The target is the PTS glucose transporter subunit IIABC from Erysipelotrichales, possibly a single domain of it.

Target sequence: MDFKVNTRVKEVGSDAIGFVKENMILFFGDMAPEDLRQYCFILNSHELYEEIQSGDLLSIDGYVYTIEEVGSVANENFKNLGHITLHFQYDESEILGGSIYLKEPLTHELHKDSIIAVKSASMQDKS

Starting nanobody binder, numbered sequentially along the chain: EVQLVESGGGLVQAGGSLRLSCVASGITLGSGTTAWYRQPPGNERDWVATILYKLELYADSVKGRFTVSRDNAKNTLYLQMNSLEPEDTATYYCWDVDYNIWGQGTLVTVSS

Predicted complex (target, then binder):
């Protein structure tokens, strides 16, 4: 299995795009509470084949981002709830437990059916 | 050692006010997502209010009466409850969404 995560956006919450200007994307699985669902990009699945680690590569529709930091419960929350918060253009201000921090700014618009994937950078090096 | 502890519940007359606290230990609330829920006697747990980053979100039944806030220096989430009604009687729980943990709850009883 080449992917740690390989999923897609099932639904775009009515206010989810509003957090993009704050450099944030909120993901949640289909069990998202109604009060949070409208702020999230809902994932069609949240299989975690291997733990996400710093240095891994996140792709959104083929646009690649470097994972700088992984919150202490981010893997567990993704596995159990499909919930994870992405913070782009990480500035080292804080690390929340349910979050993943990315080096690059977000320059691609997410939409329904956007493909979200995570791979180890070392697996690419062993091509 | 990781926990959320609610306090500030009690008996209050209708029209009164209470402030609930949820103190986090072993984790940092930070700028994350933390919520208040309540479970009325004999009923399911209902959403009350959420802090999501900078946003304060409220259930329709509490808008204008309740205020959620967070003091990061004290690592504490608050719920200010004004103009309390008997229908607000419930056990109030805090839930940290980012760490996926719940507190034990604090009982609020509103008498008429």
């Amino acid at each position: 299995m080449d992917f740690k995560v390989n999923t897609r956006v099932k639904e775009v919450g009515s206010d989810a795009i509003g957090f993009v200007k704050e450099n944030m994307i909120l993901f949640f699985g289909d069990m998202a509470p109604e009060d949070l669902r409208q702020y999230c990009f809902i994932l069609n699945s949240h299989e975690l084949y291997e733990e996400i680690q710093s240095g891994d590569l996140l792709s959104i529709d083929g646009y690649v981002y470097t994972i700088e930091e992984v919150g202490s419960v981010a893997n567990e929350n993704f596995k159990n709830l499909g919930h994870i918060t992405l913070h782009f253009q990480y500035d080292e201000s804080e690390i929340l437990g349910g979050s993943i921090y990315l080096k690059e700014p977000l320059t691609h618009e997410l939409h329904k059916d956007s493909i979200i994937a995570v791979k180890s950078a070392s697996m690419q090096d062993k091509s | 050692e990781v926990q959320l502890v609610e306090s500030g519940g009690g008996l209050v007359q209708a029209g009164g006010s209470l402030r609930l606290s949820c103190v986090a230990s072993g984790i940092t609330l930070g700028s994350g997502t933390t919520a208040w829920y309540r479970q009325p006697p004999g009923n399911e747990r209902d959403w009350v209010a959420t802090i999501l980053y900078k946003l304060e979100l409220y259930a329709d039944s509490v808008k204008g009466r309740f205020t959620v806030s967070r003091d990061n220096a004290k690592n504490t989430l608050y719920l200010q409850m004004n103009s309390l009604e008997p229908e607000d009687t419930a056990t109030y729980y805090c839930w940290d969404v980012d760490y996926n943990i719940w507190g034990q709850g604090t009982l609020v009883t509103v008498s008429s």

All structures and outcomes here are computed predictions, with no experimental check.

The first step makes L52S and L55I in the binder's CDR2, and predicted binding falls far below that of the starting design. Both leucines originally rest against target Phe19 and Tyr39, and Leu52 also reaches target Leu26. The variant cannot be placed reliably. A small, polar serine would plausibly cover this hydrophobic patch poorly, but its effect cannot be separated from that of the isoleucine. The starting sequence remains the working design.

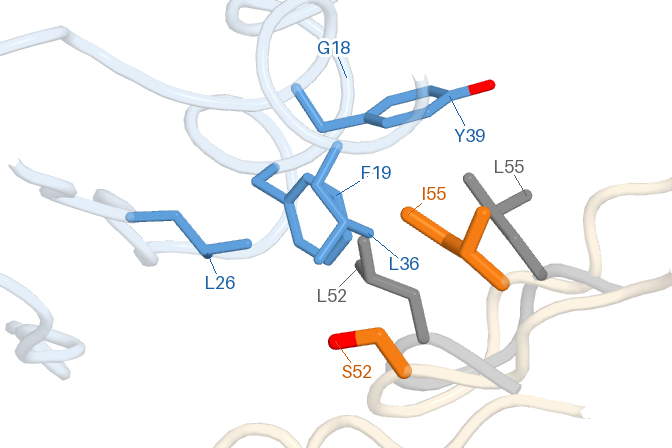
L52S and L55I near target Phe19, Leu26 and Tyr39, with old side chains in gray, new ones in orange and target residues in blue. Dashes in these pictures mark polar contacts in a single prediction; the discussion ignores those that don't recur across predictions.

The L57Y variant of the binder is predicted to lose affinity. Leu57, also in CDR2, lies against target Tyr39. No dependable pose emerges with tyrosine in its place, so it is only an inference that the larger, more rigid ring fits this spot badly. Leucine stays.

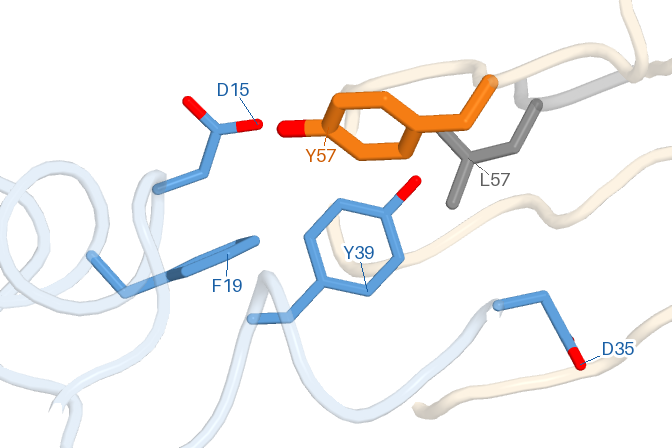
L57Y beside target Phe19, Asp35 and Tyr39.

The variant carrying L57F and N100S is modelled as a far weaker binder than the working design. The substitutions alter binder Leu57, next to target Tyr39, and CDR3 residue Asn100, which leans on target Leu81. The new contacts are uncertain. An aromatic ring at position 57 may again be unsuitable, or serine may be too short to reach the target's leucine. Neither is kept.

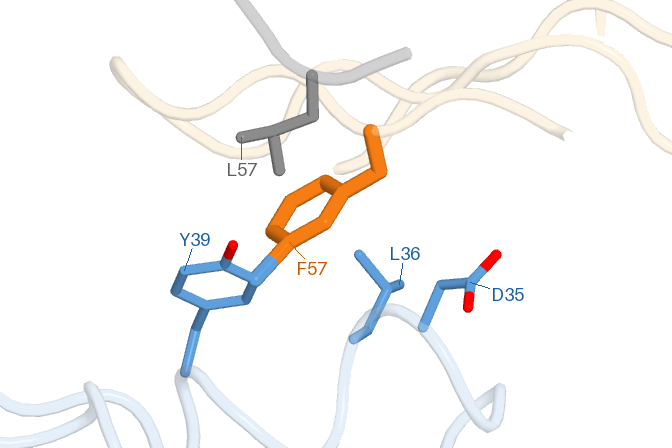
L57F with target Asp35, Leu36 and Tyr39.

Y53G together with L57I is a predicted loss for binding. Binder Tyr53 lies across target Phe19, Glu22 and Met24 and hydrogen-bonds to that glutamate, while binder Leu57 meets target Tyr39. Glycine offers no side chain and may loosen CDR2, but the variant's placement is unreliable and this step does not separate the two substitutions. The working design is unchanged.

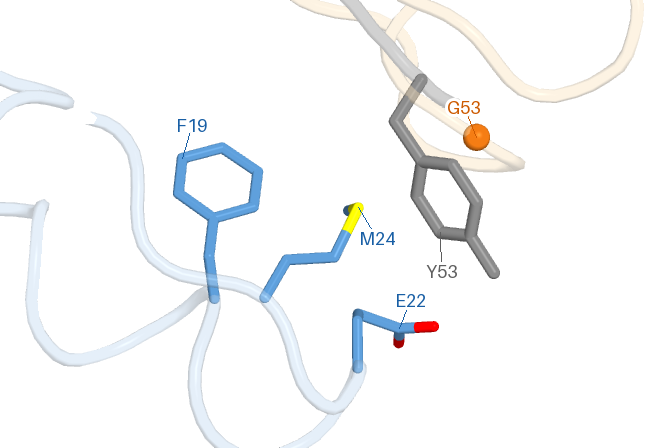
Y53G near target Phe19, Glu22 and Met24.

When V97A and Y99F are introduced into CDR3, the computed complex is much weaker. Binder Val97 normally sits against target Leu36 and His83. Binder Tyr99 covers target Val73 and Gly97 and hydrogen-bonds to the glycine's backbone. The substitutions remove two methyl groups and a hydroxyl, respectively, and either loss could matter, although there is no trustworthy pose to examine. Both are discarded.

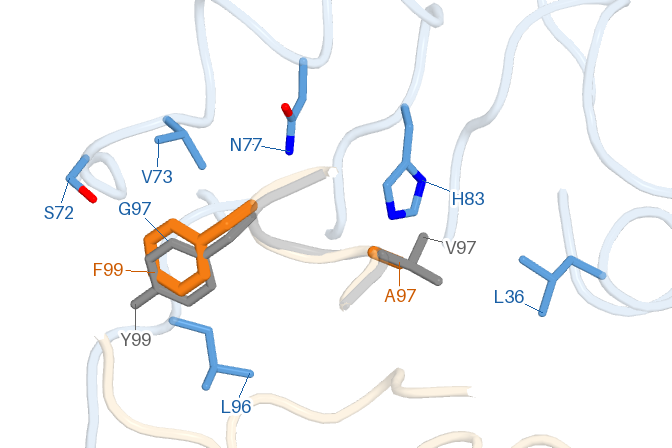
V97A and Y99F, laid onto the earlier design's pose, with target Leu36, Val73, His83 and Gly97.

The next step pairs L29E in CDR1 with Y53D in CDR2, and predicted binding improves on the working design. Binder Leu29 only grazes target Leu96, whereas Glu29 settles against target Gly71, Ser72, Ile95, Leu96 and Gly97 and hydrogen-bonds to both the side chain and backbone of that serine. Binder Asp53 keeps only the tyrosine's contact with target Met24.

The neighbouring contacts also shift. Binder Gly30 gains a backbone-to-backbone hydrogen bond with target Gly97, and binder Val97 and Asp98 gain packing against target Phe28 and Gly98, respectively. Backbone hydrogen bonds from binder Ser31 to target Glu94 and from binder Asp98 to target Gly98 disappear. A carboxylate suits the serine's hydrogen-bond donors and may outweigh these losses, though neither substitution is tested alone. Both enter the working design.

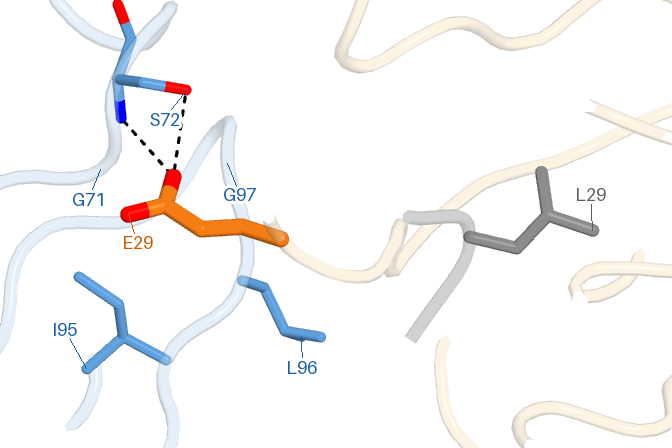
L29E, with the old binder laid onto the new pose, among target Gly71, Ser72, Ile95, Leu96 and Gly97.

The Y99V variant loses much of its predicted affinity. Binder Tyr99 spans target Val73 and Gly97, and with valine there the complex has no well-defined arrangement. Glycine leaves backbone exposed for a flat ring to lie on, which a short, branched side chain probably cannot imitate. Tyrosine is retained.

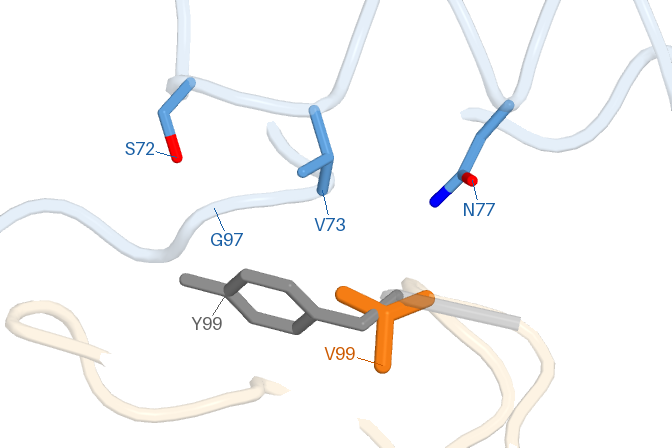
Y99V beside target Ser72, Val73, Asn77 and Gly97.

The L57I variant is about equal to the working design in modelled binding. Isoleucine meets target Tyr39 as leucine does, suggesting that either aliphatic shape serves. Binder Asp98 also gains a hydrogen bond to the backbone of target Gly98, without evident benefit. The result points to Y53G as the likelier cause of the earlier paired loss, although the background has since changed. L57I is not adopted at this step.

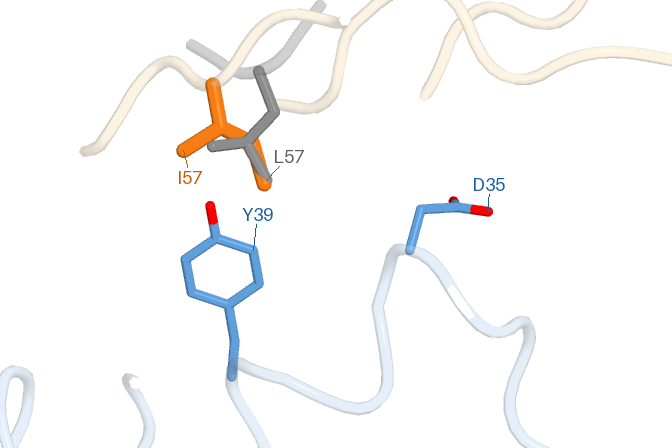
L57I with target Asp35 and Tyr39.

T50S combined with L52I is a predicted gain for binding. In CDR2, Thr50 by now only brushes target Leu36, and Ser50 makes similarly faint contact with target Asp35 and Leu36. Binder Ile52 covers target Phe19, Leu26 and Tyr39, like the leucine it replaces, while binder Trp95 gains contact with target Leu36. The hydrophobic surfaces may fit together better, but these small differences do not clearly explain the gain. Both substitutions are carried forward.

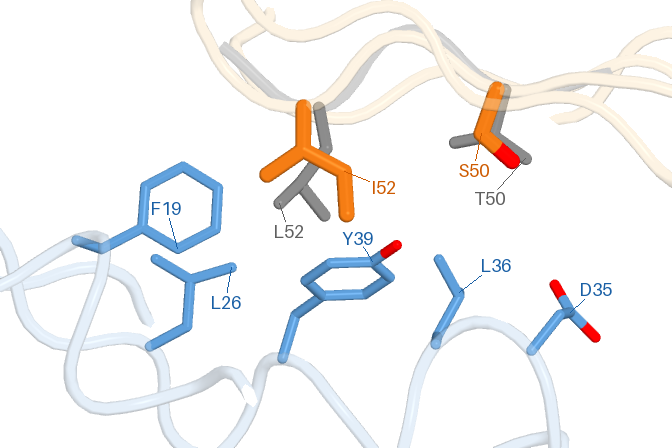
T50S and L52I near target Phe19, Leu26, Asp35, Leu36 and Tyr39.

When D53N and W95S are introduced, the modelled complex is far weaker. Binder Asn53 preserves the aspartate's contact with target Met24. In CDR3, however, Trp95 rests on target Pro33 and Leu36, whereas Ser95 makes no lasting contact, and binder Asn100 also loses its hold on target Leu81. Removal of the broad indole ring is the likelier explanation, though it is not isolated. Neither substitution is kept.

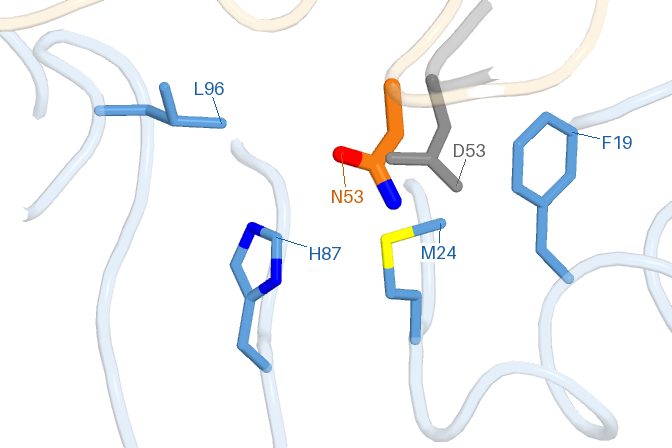
D53N with target Phe19, Met24, His87 and Leu96.

The following step, E56T, leaves predicted binding essentially unchanged. Neither glutamate nor threonine at this CDR2 position touches the target consistently, which probably explains why removing the charge matters so little. The working design keeps Glu56.

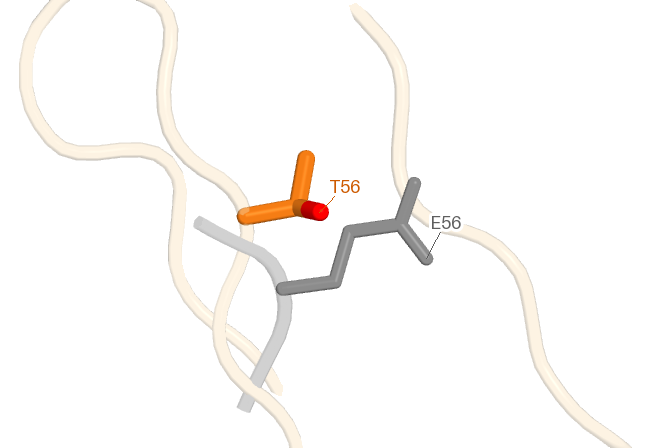
E56T, with no target residue close enough to be drawn.

The variant with E29L and I52L suffers a large loss of predicted affinity. Both positions return to their starting residues, and the resulting pose is uncertain. Leucine cannot reproduce the side-chain hydrogen bonding of binder Glu29 to target Ser72, and replacing binder Ile52 may disturb the fit against target Phe19, Leu26 and Tyr39. Their shares of the loss are unknown, and both reversions are dropped.

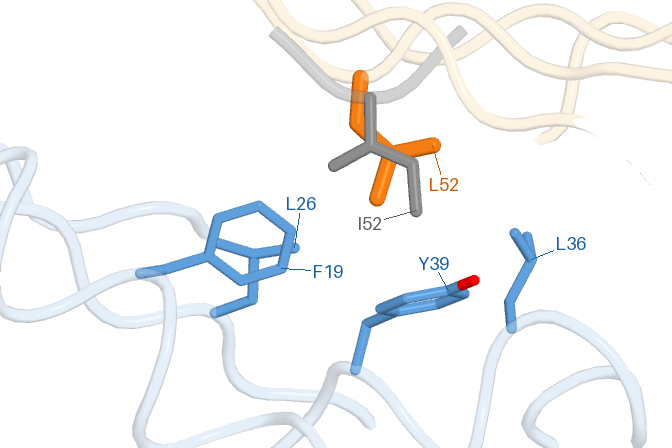
I52L beside target Phe19, Leu26, Leu36 and Tyr39.

The variant with E29R and D98W is expected to be a much weaker binder than the working design. Binder Glu29 hydrogen-bonds to target Ser72, while binder Asp98 sits against target Gly98 and bonds through its backbone to target Asn77. Arginine reverses the charge at one site and tryptophan adds considerable bulk at the other. Either could disrupt these close polar contacts, but no reliable structure shows how. The two acidic residues stay.

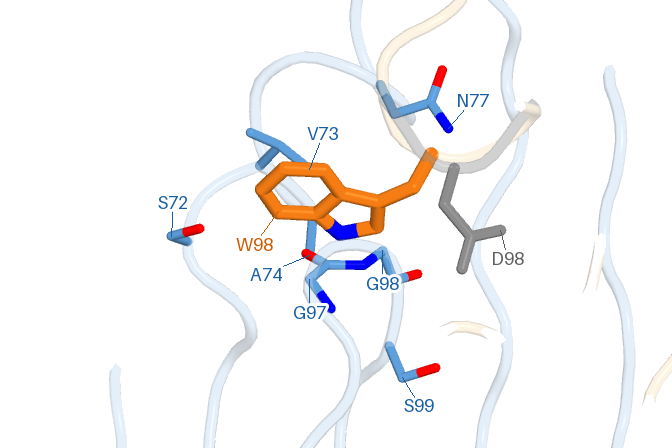
D98W, laid onto the earlier design's pose, near target Val73, Asn77, Gly97 and Gly98.

S31N with W95L is a large computed loss for binding. Binder Ser31 in CDR1 only skims target Leu96, whereas binder Trp95 lies against target Pro33 and Leu36. The variant's contacts cannot be assigned with confidence. Taken with the earlier serine variant, the result suggests that position 95 needs a broad side chain as well as a hydrophobic one, although tryptophan is never replaced alone. The pair is set aside.

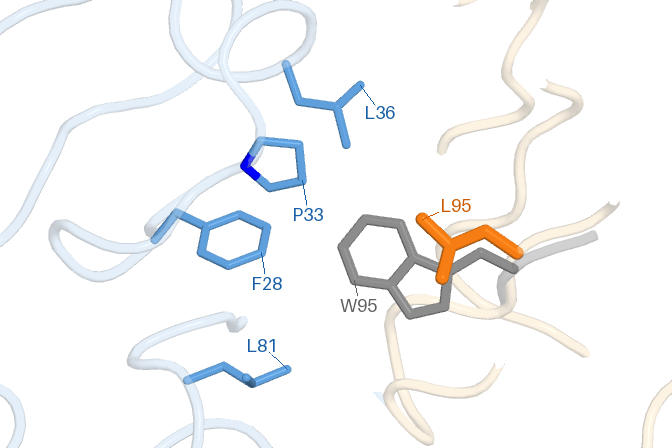
W95L with target Phe28, Pro33, Leu36 and Leu81.

When T33V and L57I are introduced, the predicted complex is tighter. Thr33 in CDR1 scarcely reaches target His83, whereas binder Val33 presses against target Leu36. Binder Ile57 maintains the contact with target Tyr39, which binder Leu55 now meets again. Because L57I alone was neutral in an earlier background, the gain probably comes from T33V, which exchanges a hydroxyl for a methyl group beside a nonpolar side chain. Both join the working design.

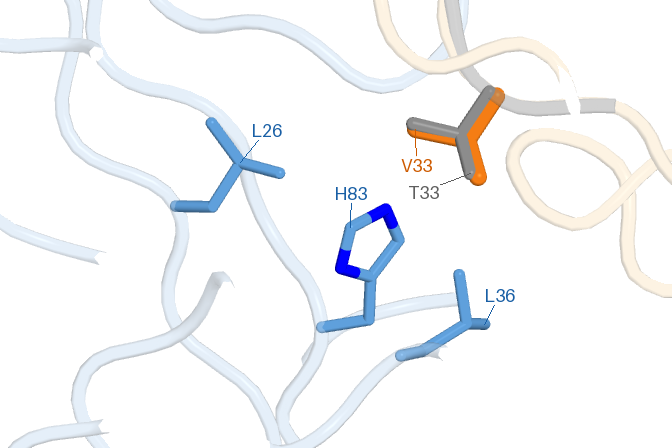
T33V near target Leu26, Leu36 and His83.

With G32L in CDR1, modelled binding improves on the working design. Binder Gly32 makes only glancing contact with target Leu96, while Leu32 nestles among target Met24, Leu26, Thr85 and Leu96. Filling this mostly hydrophobic space apparently outweighs the loss of a hydrogen bond from binder Asp98 to the backbone of target Gly98. The substitution is kept.

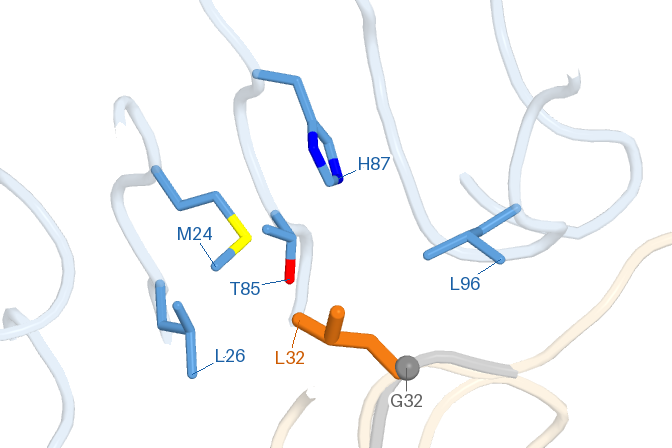
G32L among target Met24, Leu26, Thr85 and Leu96.

The best design overall carries L29E, G32L, T33V, T50S, L52I, Y53D and L57I. Its predicted binding is far better than that of the starting design, and its interface is modelled with confidence.

Final sequence: EVQLVESGGGLVQAGGSLRLSCVASGITEGSLVTAWYRQPPGNERDWVASIIDKLEIYADSVKGRFTVSRDNAKNTLYLQMNSLEPEDTATYYCWDVDYNIWGQGTLVTVSS

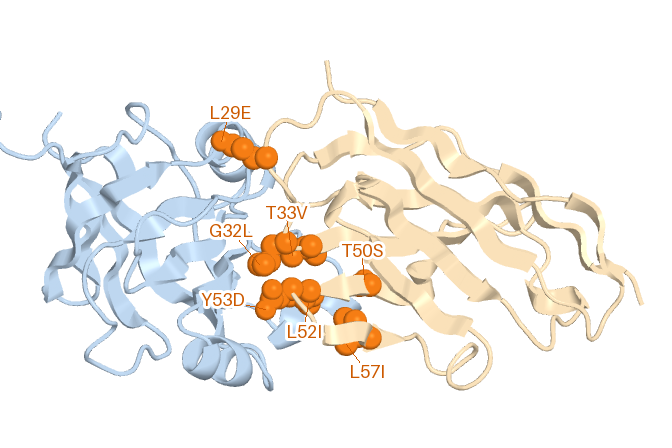
The whole final complex, with the target in pale blue, the binder in pale orange and side chains that differ from the start as orange spheres.

For this target, the predictions favor aliphatic side chains over its hydrophobic surface. In CDR1, Leu32 fills the space by target Met24, Leu26 and Leu96, and Val33 meets target Leu36. In CDR2, Ile52 and Leu55 cover target Phe19 and Tyr39, with leucine or isoleucine at binder position 57 alongside. In CDR3, they favor keeping Trp95 against target Pro33, Val97 against target Phe28, Leu36 and His83, Tyr99 against target Val73 and Gly97, and Asn100 against target Leu81.

The favored polar contacts join binder Glu29 to target Ser72, the backbone of binder Gly30 to target Gly97, the CDR3 backbone to target Asn77, and binder framework Tyr37 to target Asp35. Single substitutions argue against tyrosine at binder position 57 and valine at 99. Paired substitutions argue, less directly, against phenylalanine at 57, serine at 52, glycine at 53, tryptophan at 98, smaller side chains at 95, 97 or 100, and giving up the glutamate at 29.